# A nanobody against a Lachnotalea WXG100 protein

The target was a WXG100 family type VII secretion target from Lachnotalea sp. AF33-28, possibly a single domain of the protein. Its site was a helical surface mixing charged and nonpolar residues.

Target sequence: MTGEEIDREYQRAAMRAEELESLAAGLRRLSGEEYESALSDIRCAWRGESAQQYLRRANELSQEIMHCSAELLMSAQSLRAEAAAVRDAKKRAAVRAN

Starting nanobody: QVQLVESGGGLVQAGGSLRLSCAASGSISSINVMGWYRQAPGKQRELVATITSSGTPEYADSVKGRFTISRDNAKNTVYLQMNSLKPEDTAVYYCRHFERRGGRTSGYWGQGTQVTVSS

In silico complex, binder last:
Amino acid sequence: MTGEEIDREYQRAAMRAEELESLAAGLRRLSGEEYESALSDIRCAWRGESAQQYLRRANELSQEIMHCSAELLMSAQSLRAEAAAVRDAKKRAAVRAN
Amino acid sequence: QVQLVESGGGLVQAGGSLRLSCAASGSISSINVMGWYRQAPGKQRELVATITSSGTPEYADSVKGRFTISRDNAKNTVYLQMNSLKPEDTAVYYCRHFERRGGRTSGYWGQGTQVTVSS
Repeated sequence: MTGEEIDREYQRAAMRAEELESLAAGLRRLSGEEYESALSDIRCAWRGESAQQYLRRANELSQEIMHCSAELLMSAQSLRAEAAAVRDAKKRAAVRAN
Repeated sequence: QVQLVESGGGLVQAGGSLRLSCAASGSISSINVMGWYRQAPGKQRELVATITSSGTPEYADSVKGRFTISRDNAKNTVYLQMNSLKPEDTAVYYCRHFERRGGRTSGYWGQGTQVTVSS
């Protein structure tokens, strides 16, 4: 495998990691300021036990979204680390063959 | 198995700065994400910033350009430098640690530190 082929493999893995990171950022935006603004509007306009139950469930959903975002970031981190290790191993093998 | 201790909170005037610290102790996985969340009265807890164990930061849009997250892996400590503070930054700030160990993800919270920004 040439050095250029090894680098292309690495770049493909890095691009997949970027996709995971972009999805993680998207999940954080989904549960971010716009979401909180909507919940604030509900708090002001709707009162009572049913409103409080709805707001508790909405908070639980937001926490689950943040958890999923963290999992995507950890998956991207693992992918980048593995891709780097594979790239380095293949480059060492190519040097020895020369 | 992971304990988190926050420090650095307090009262500051608008435009001022604070630096929060979160020291993690116990058995810590090399694959982790640490970060800061905050909760203002009557609002849900929201993400402020994260940083991976490799040092890659991400920020909520509301704090970009004003807050900087960093970490010292030798001390297992994450920092949040908060500049140009505004009254809307007033909240309890919580340290969060997510880690992957053996295919399982575990999350841990600190006890929180109060940040109050007066106008």

All structures and binding effects here were computed, and none was measured. Numbering runs sequentially along each chain, without an antibody scheme. Substitutions were always in the nanobody, and each mutant was built on and compared with the incumbent, the best design so far.

## The loops around Leu73, Met74 and Gln77

Asn32Tyr/Val33His/Ser53Asp replaced two residues hydrogen-bonded to the target's Gln77 and a valine resting on its Leu73. The predicted loss was large. No reliable pose emerged, so any explanation is inference, but larger side chains may have crowded this patch.

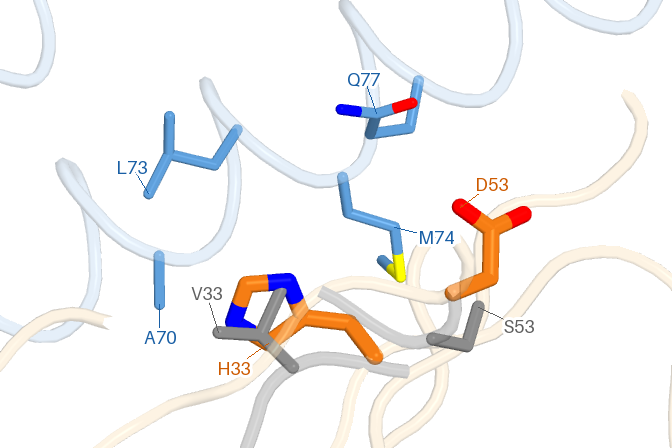
Val33His and Ser53Asp near the target's Leu73 and Gln77, with old side chains gray, new ones orange and target residues blue. Only one of the repeated predictions is pictured each time, with dashes for its possible hydrogen bonds; some don't hold up in repeat predictions, and the text doesn't count them.

Ile31Leu/Val33Pro/Thr105Ser altered the contacts of Ile31 with the target's Met74, Val33 with its Leu73, and Thr105 with its His67, Glu71 and Met74. This mutant underperformed badly in silico and could not be placed reliably. Proline may have distorted the base of CDR1.

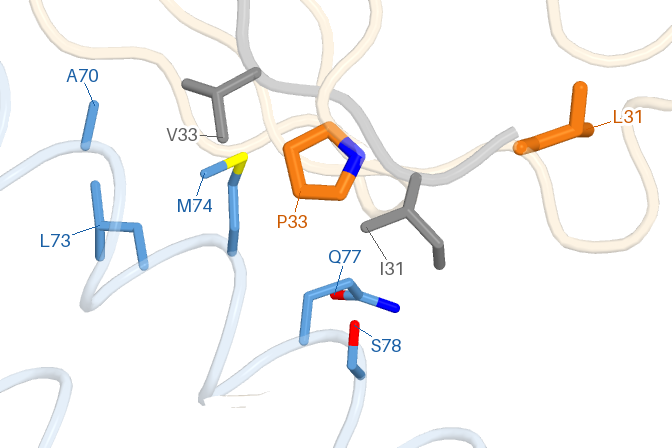
Val33Pro and Ile31Leu near the target's Leu73 and Met74.

Thr52Val/Ser54Thr/Thr105Lys changed two CDR2 neighbors of the target's Gln77, along with the same CDR3 threonine. A predicted loss followed, and the pose was uncertain. Lysine may have been too long for position 105, despite the target's acidic Glu71 nearby.

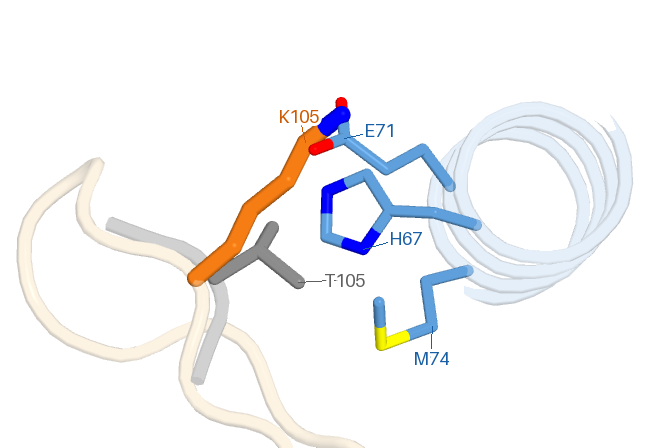
Thr105Lys, laid onto the earlier design's pose, beside the target's His67, Glu71 and Met74.

In Asn32Thr/Thr50Leu/Ser53Lys, the outgoing asparagine and serine had bonded to the target's Gln77, while Thr50 grazed its Leu73. The mutant underperformed in silico, leaving no trustworthy pose from which to assign a cause.

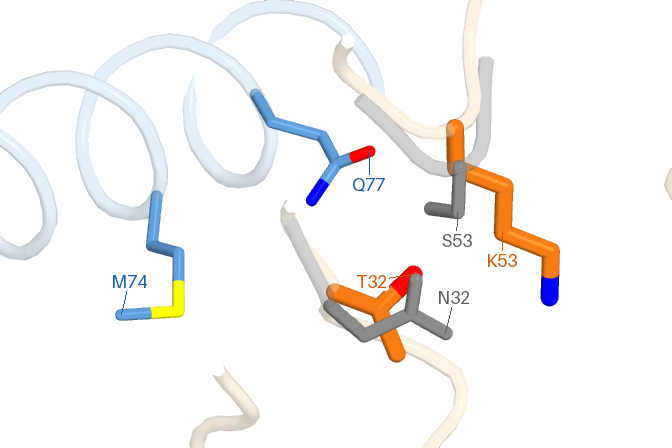
Asn32Thr and Ser53Lys near the target's Met74 and Gln77.

Val33Glu/Phe98Tyr/Arg100Leu involved the valine on the target's Leu73, a phenylalanine against its His67, Ala70 and Met74, and an arginine hydrogen-bonded to its Ser75 and Glu71 backbone. The result was a large predicted loss, with placement unresolved. Adding polar groups to a greasy patch while removing arginine's bonds was plausibly costly.

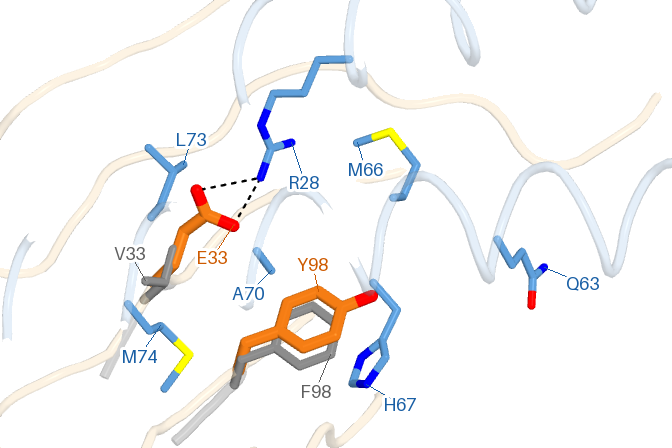
Phe98Tyr and Val33Glu near the target's His67, Ala70, Leu73 and Met74.

## CDR2 and the flanking loops

Ser53Gly/Ser54Pro removed two serines that hydrogen-bonded to the target's Gln77. It brought a predicted gain and became the incumbent. Gly53 only brushed Gln77 and Pro54 lay against it, while in CDR3 Arg100 gained a salt bridge and Thr105 a hydrogen bond to the target's Glu71. A reshaped turn may have let the whole nanobody settle better.

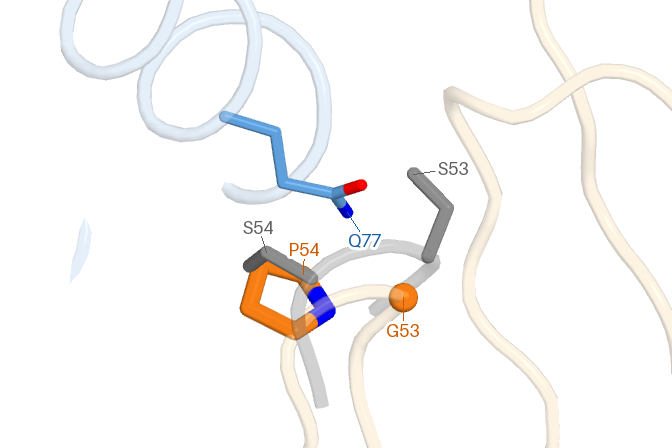
Ser53Gly and Ser54Pro beside the target's Gln77.

Thr50Asn/Tyr59Lys/Thr105Ser changed two residues without steady contacts, plus the threonine on the target's His67, Glu71 and Met74. It outperformed the incumbent in silico and was carried forward. Ser105 retained just the Glu71 hydrogen bond, Asn50 and Lys59 lightly touched the target's Arg28, and the nanobody's Glu58 reached the target's Leu73. The hydroxyl at 105 apparently mattered more than the methyl.

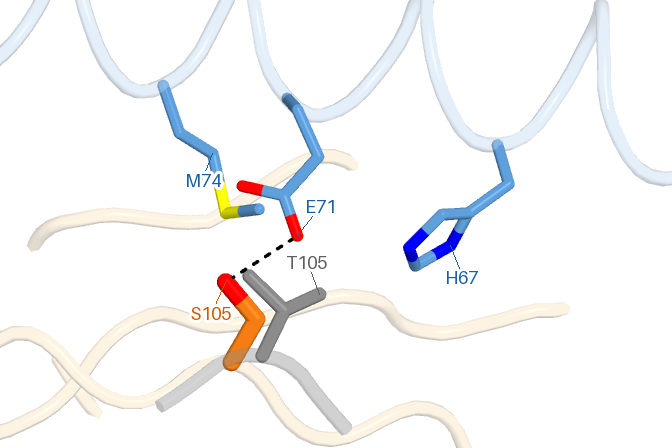
Thr105Ser beside the target's His67, Glu71 and Met74.

Val33Phe/Asn50Phe/Gly53Leu enlarged the valine on the target's Leu73, the asparagine skimming its Arg28 and Leu73, and the glycine by its Gln77. Predicted binding fell sharply, and no convincing pose remained. There was probably too little room for so much bulk.

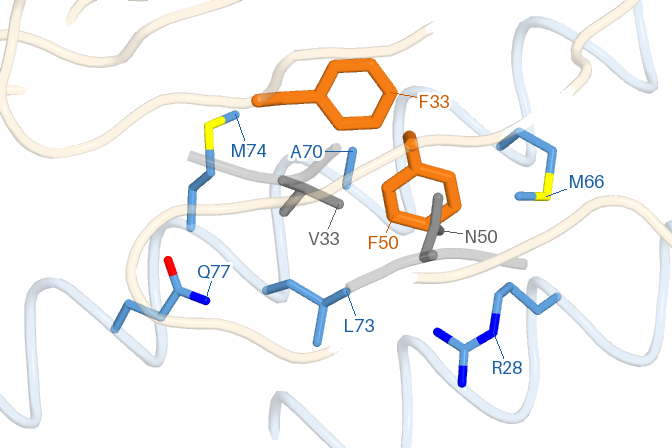
Val33Phe and Asn50Phe near the target's Arg28, Leu73 and Met74.

Before Ser30Asn/Ile31Pro/Phe98Leu, Ser30 grazed the target's Gln77, Ile31 leaned on its Met74 and Gln77, and Phe98 covered its His67, Ala70 and Met74. A predicted gain made this the incumbent. Pro31 and Leu98 kept their predecessors' partners, and Asn30 had no steady contact. The contacts did not explain the gain, though proline may have stiffened CDR1.

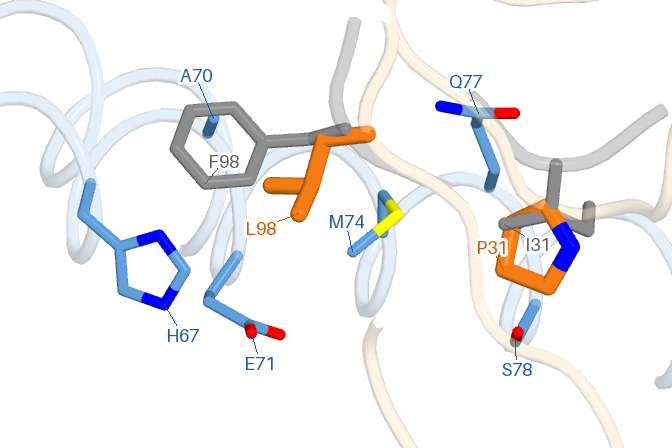
Phe98Leu and Ile31Pro near the target's His67, Ala70, Met74 and Gln77.

Thr52Asp/Ser105Ile replaced a threonine against the target's Leu73 and Gln77 and the serine bonded to its Glu71. The mutant fell far behind in silico, without a dependable pose. A charge beside leucine and the missing hydroxyl were both plausible causes.

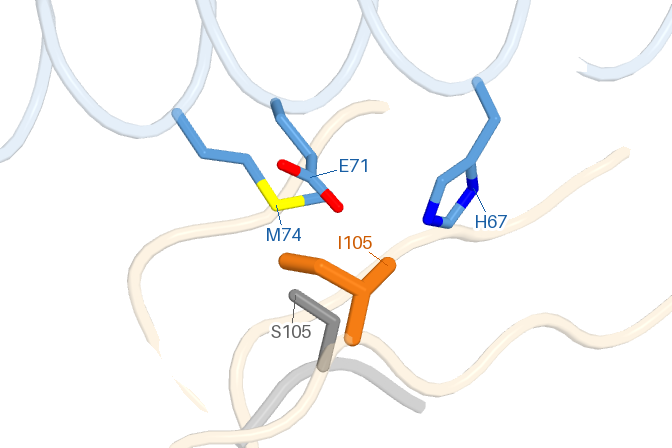
Ser105Ile beside the target's His67, Glu71 and Met74.

Pro54Asp/Thr56Val/Pro57Thr exchanged the proline on the target's Gln77 and two residues lacking steady contacts. It outperformed in silico and took over as incumbent. Asp54 still lay on Gln77, Val56 reached the target's Glu21, and Thr57 stayed free. Asn30 now hydrogen-bonded to Gln77, although Val33 left the target's Leu73 and Thr52 left Gln77. Removing two prolines may have let CDR2 extend the interface.

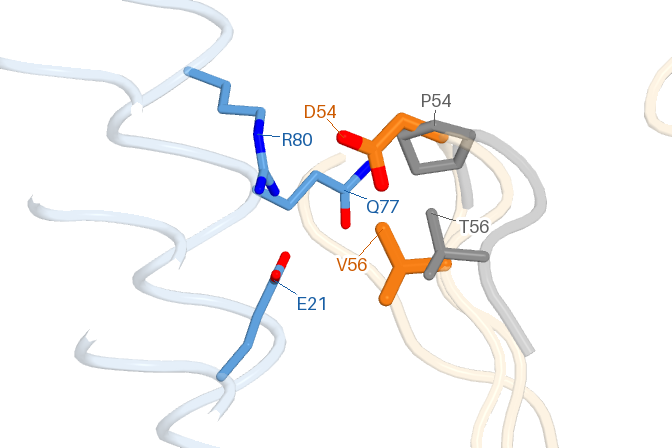
Pro54Asp and Thr56Val near the target's Glu21, Gln77 and Arg80.

## The helical face from His67 to Gln77

Asp54Ser/Val56Thr/Leu98Phe restored three starting residues, replacing side chains on the target's Gln77, its Glu21 and its His67/Ala70/Met74 patch, respectively. The predicted loss was large. Ser54 and Thr56 made only glancing contact, and although Phe98 added the target's Glu71, both Asn30 and Asn32 lost their bonds to Gln77. The larger ring may have shifted the loops.

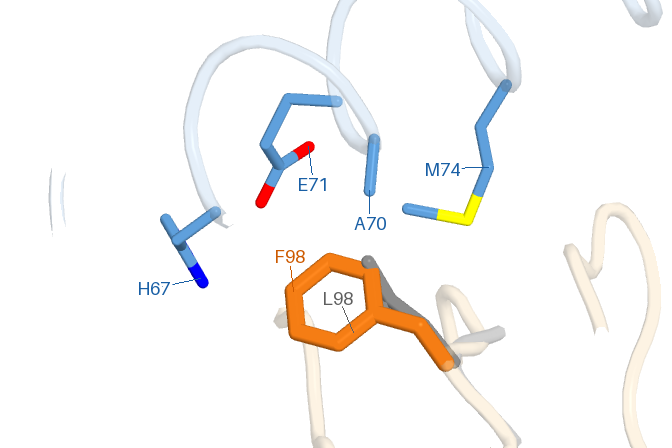
Leu98Phe against the target's His67, Ala70, Glu71 and Met74.

Asn30Lys/Leu98Ile/Ser105Met changed that leucine again, along with the residues bonded to the target's Gln77 and Glu71. It underperformed heavily in silico. Lys30 found no steady partner, Ile98 kept only the target's Ala70, and Met105 traded a hydrogen bond for packing. The nanobody's Asp61 lost its salt bridge to the target's Arg28 and approached its like-charged Glu33, suggesting a displaced interface.

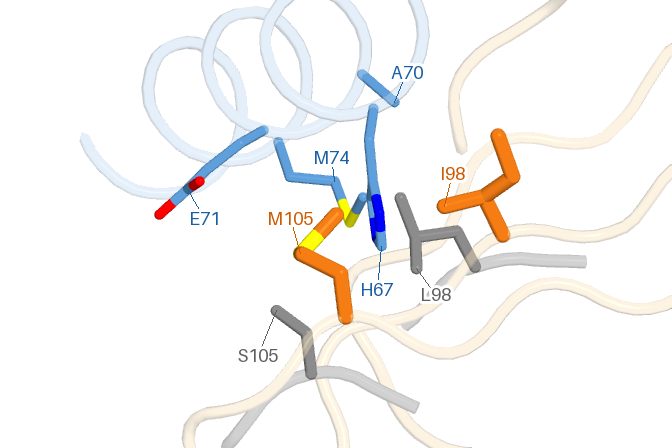
Leu98Ile and Ser105Met near the target's His67, Ala70, Glu71 and Met74.

Asn30Gln/Val33Arg lengthened the asparagine bonded to the target's Gln77 and the valine now resting on its Met74. A large predicted loss resulted, with no credible pose. Arginine was probably too long and polar for this nonpolar surface.

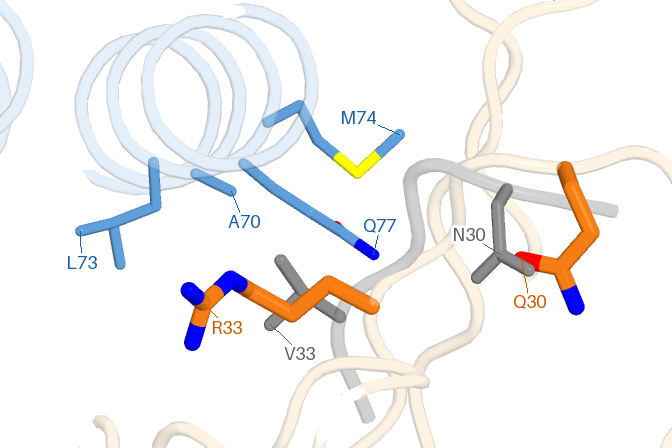
Val33Arg and Asn30Gln near the target's Leu73, Met74 and Gln77.

Gly53Ile/Asp54Tyr/Ser105Asp altered two turn residues touching the target's Gln77 and the serine bonded to its Glu71. In silico it underperformed by a wide margin. Ile53 made a backbone hydrogen bond with Gln77 and Tyr54 lay against it, but Asn30 lost its bond there. Asp105 sat close to Glu71, and Arg100 lost its bond to that residue's backbone, so charge repulsion probably contributed.

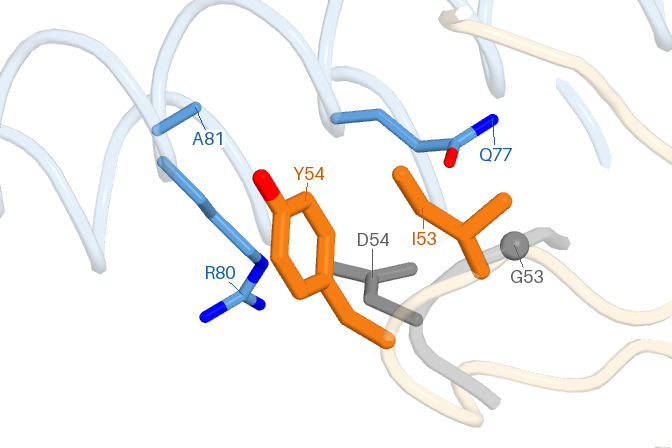
Asp54Tyr and Gly53Ile near the target's Gln77 and Arg80.

Asn30Thr/Gly53Asp/Arg96Glu replaced the asparagine and glycine at the target's Gln77 and an arginine grazing its His67. This gave a steep predicted loss. Asp53 bonded to Gln77, Glu96 to His67, and Asp54 to the target's Arg80. However, Thr30 had no steady contact, Asn32 lost its Gln77 bond and Leu98 left His67. The new polar contacts apparently failed to compensate.

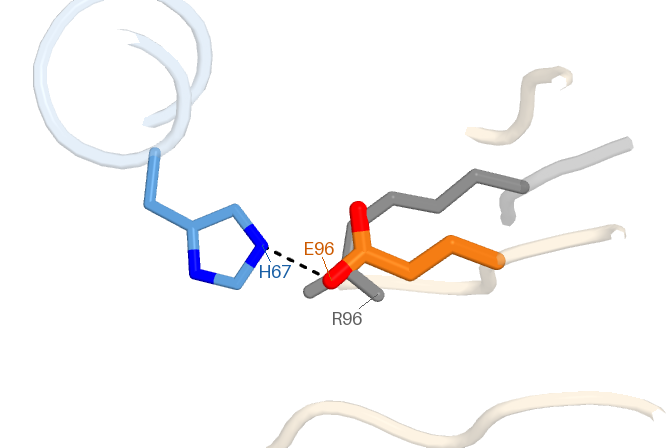
Arg96Glu beside the target's His67.

Asn30Ser/Pro31Leu/Asn50Glu changed the asparagine bonded to the target's Gln77, the proline on its Met74 and Gln77, and the asparagine brushing its Leu73. The predicted loss was large. Yet Ser30 made a backbone hydrogen bond with Gln77, Leu31 added the target's Ser78, and Glu50 lay on Leu73 and formed a salt bridge with its Arg28. These contacts left the result unexplained.

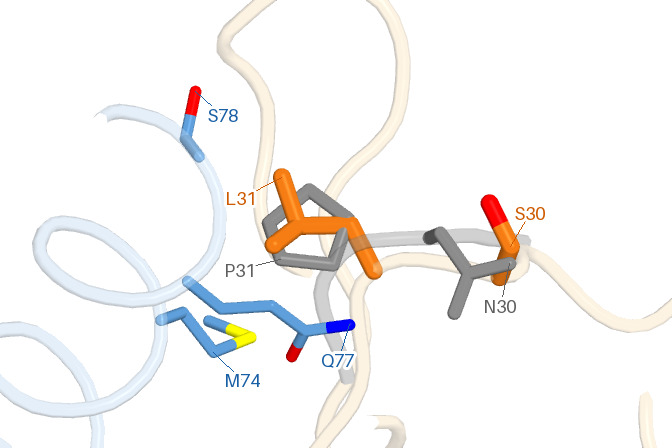
Pro31Leu and Asn30Ser near the target's Met74, Gln77 and Ser78.

## What the target wants

The best design was the Pro54Asp/Thr56Val/Pro57Thr mutant, which also inherited Asn30, Pro31, Asn50, Gly53, Lys59, Leu98 and Ser105. It far outperformed the starting nanobody in silico, with a confidently modelled interface.

Best design: QVQLVESGGGLVQAGGSLRLSCAASGSISNPNVMGWYRQAPGKQRELVANITGDGVTEKADSVKGRFTISRDNAKNTVYLQMNSLKPEDTAVYYCRHLERRGGRSSGYWGQGTQVTVSS

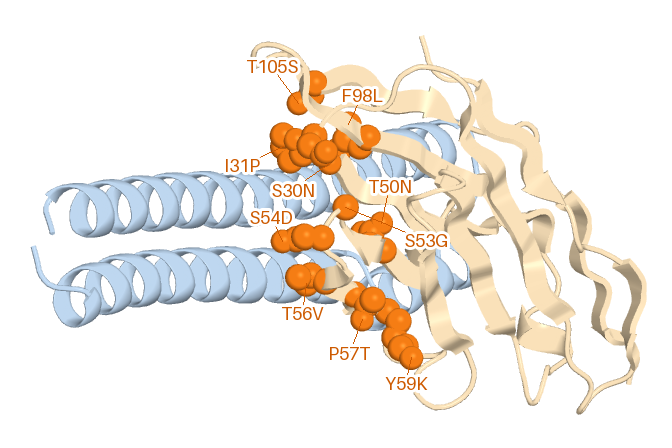
The whole complex, with the target pale blue, the nanobody pale orange and side chains differing from the start as orange spheres.

Because substitutions always came in groups, preferences at single positions remained inferences. The predictions favored compact nonpolar side chains over the target's Ala70 and Met74, supplied by Pro31, Val33 and Leu98, with Thr52 on the target's Leu73. Around that core they favored polar partners: Asn30 and Asn32 at the target's Gln77, Arg100 and a small hydroxyl at 105 for its Glu71, and Glu58 and Asp61 for its Arg28. In CDR2 they preferred glycine at 53, aspartate at 54 and valine at 56, which reached the target's Glu21.

The predictions disfavored replacing Val33, which accompanied a large loss every time, and adding bulk or charge at 50, 53 or 105. Extra contacts were no guarantee of a predicted gain, particularly when they came at the expense of CDR1's hydrogen bonds to the target's Gln77.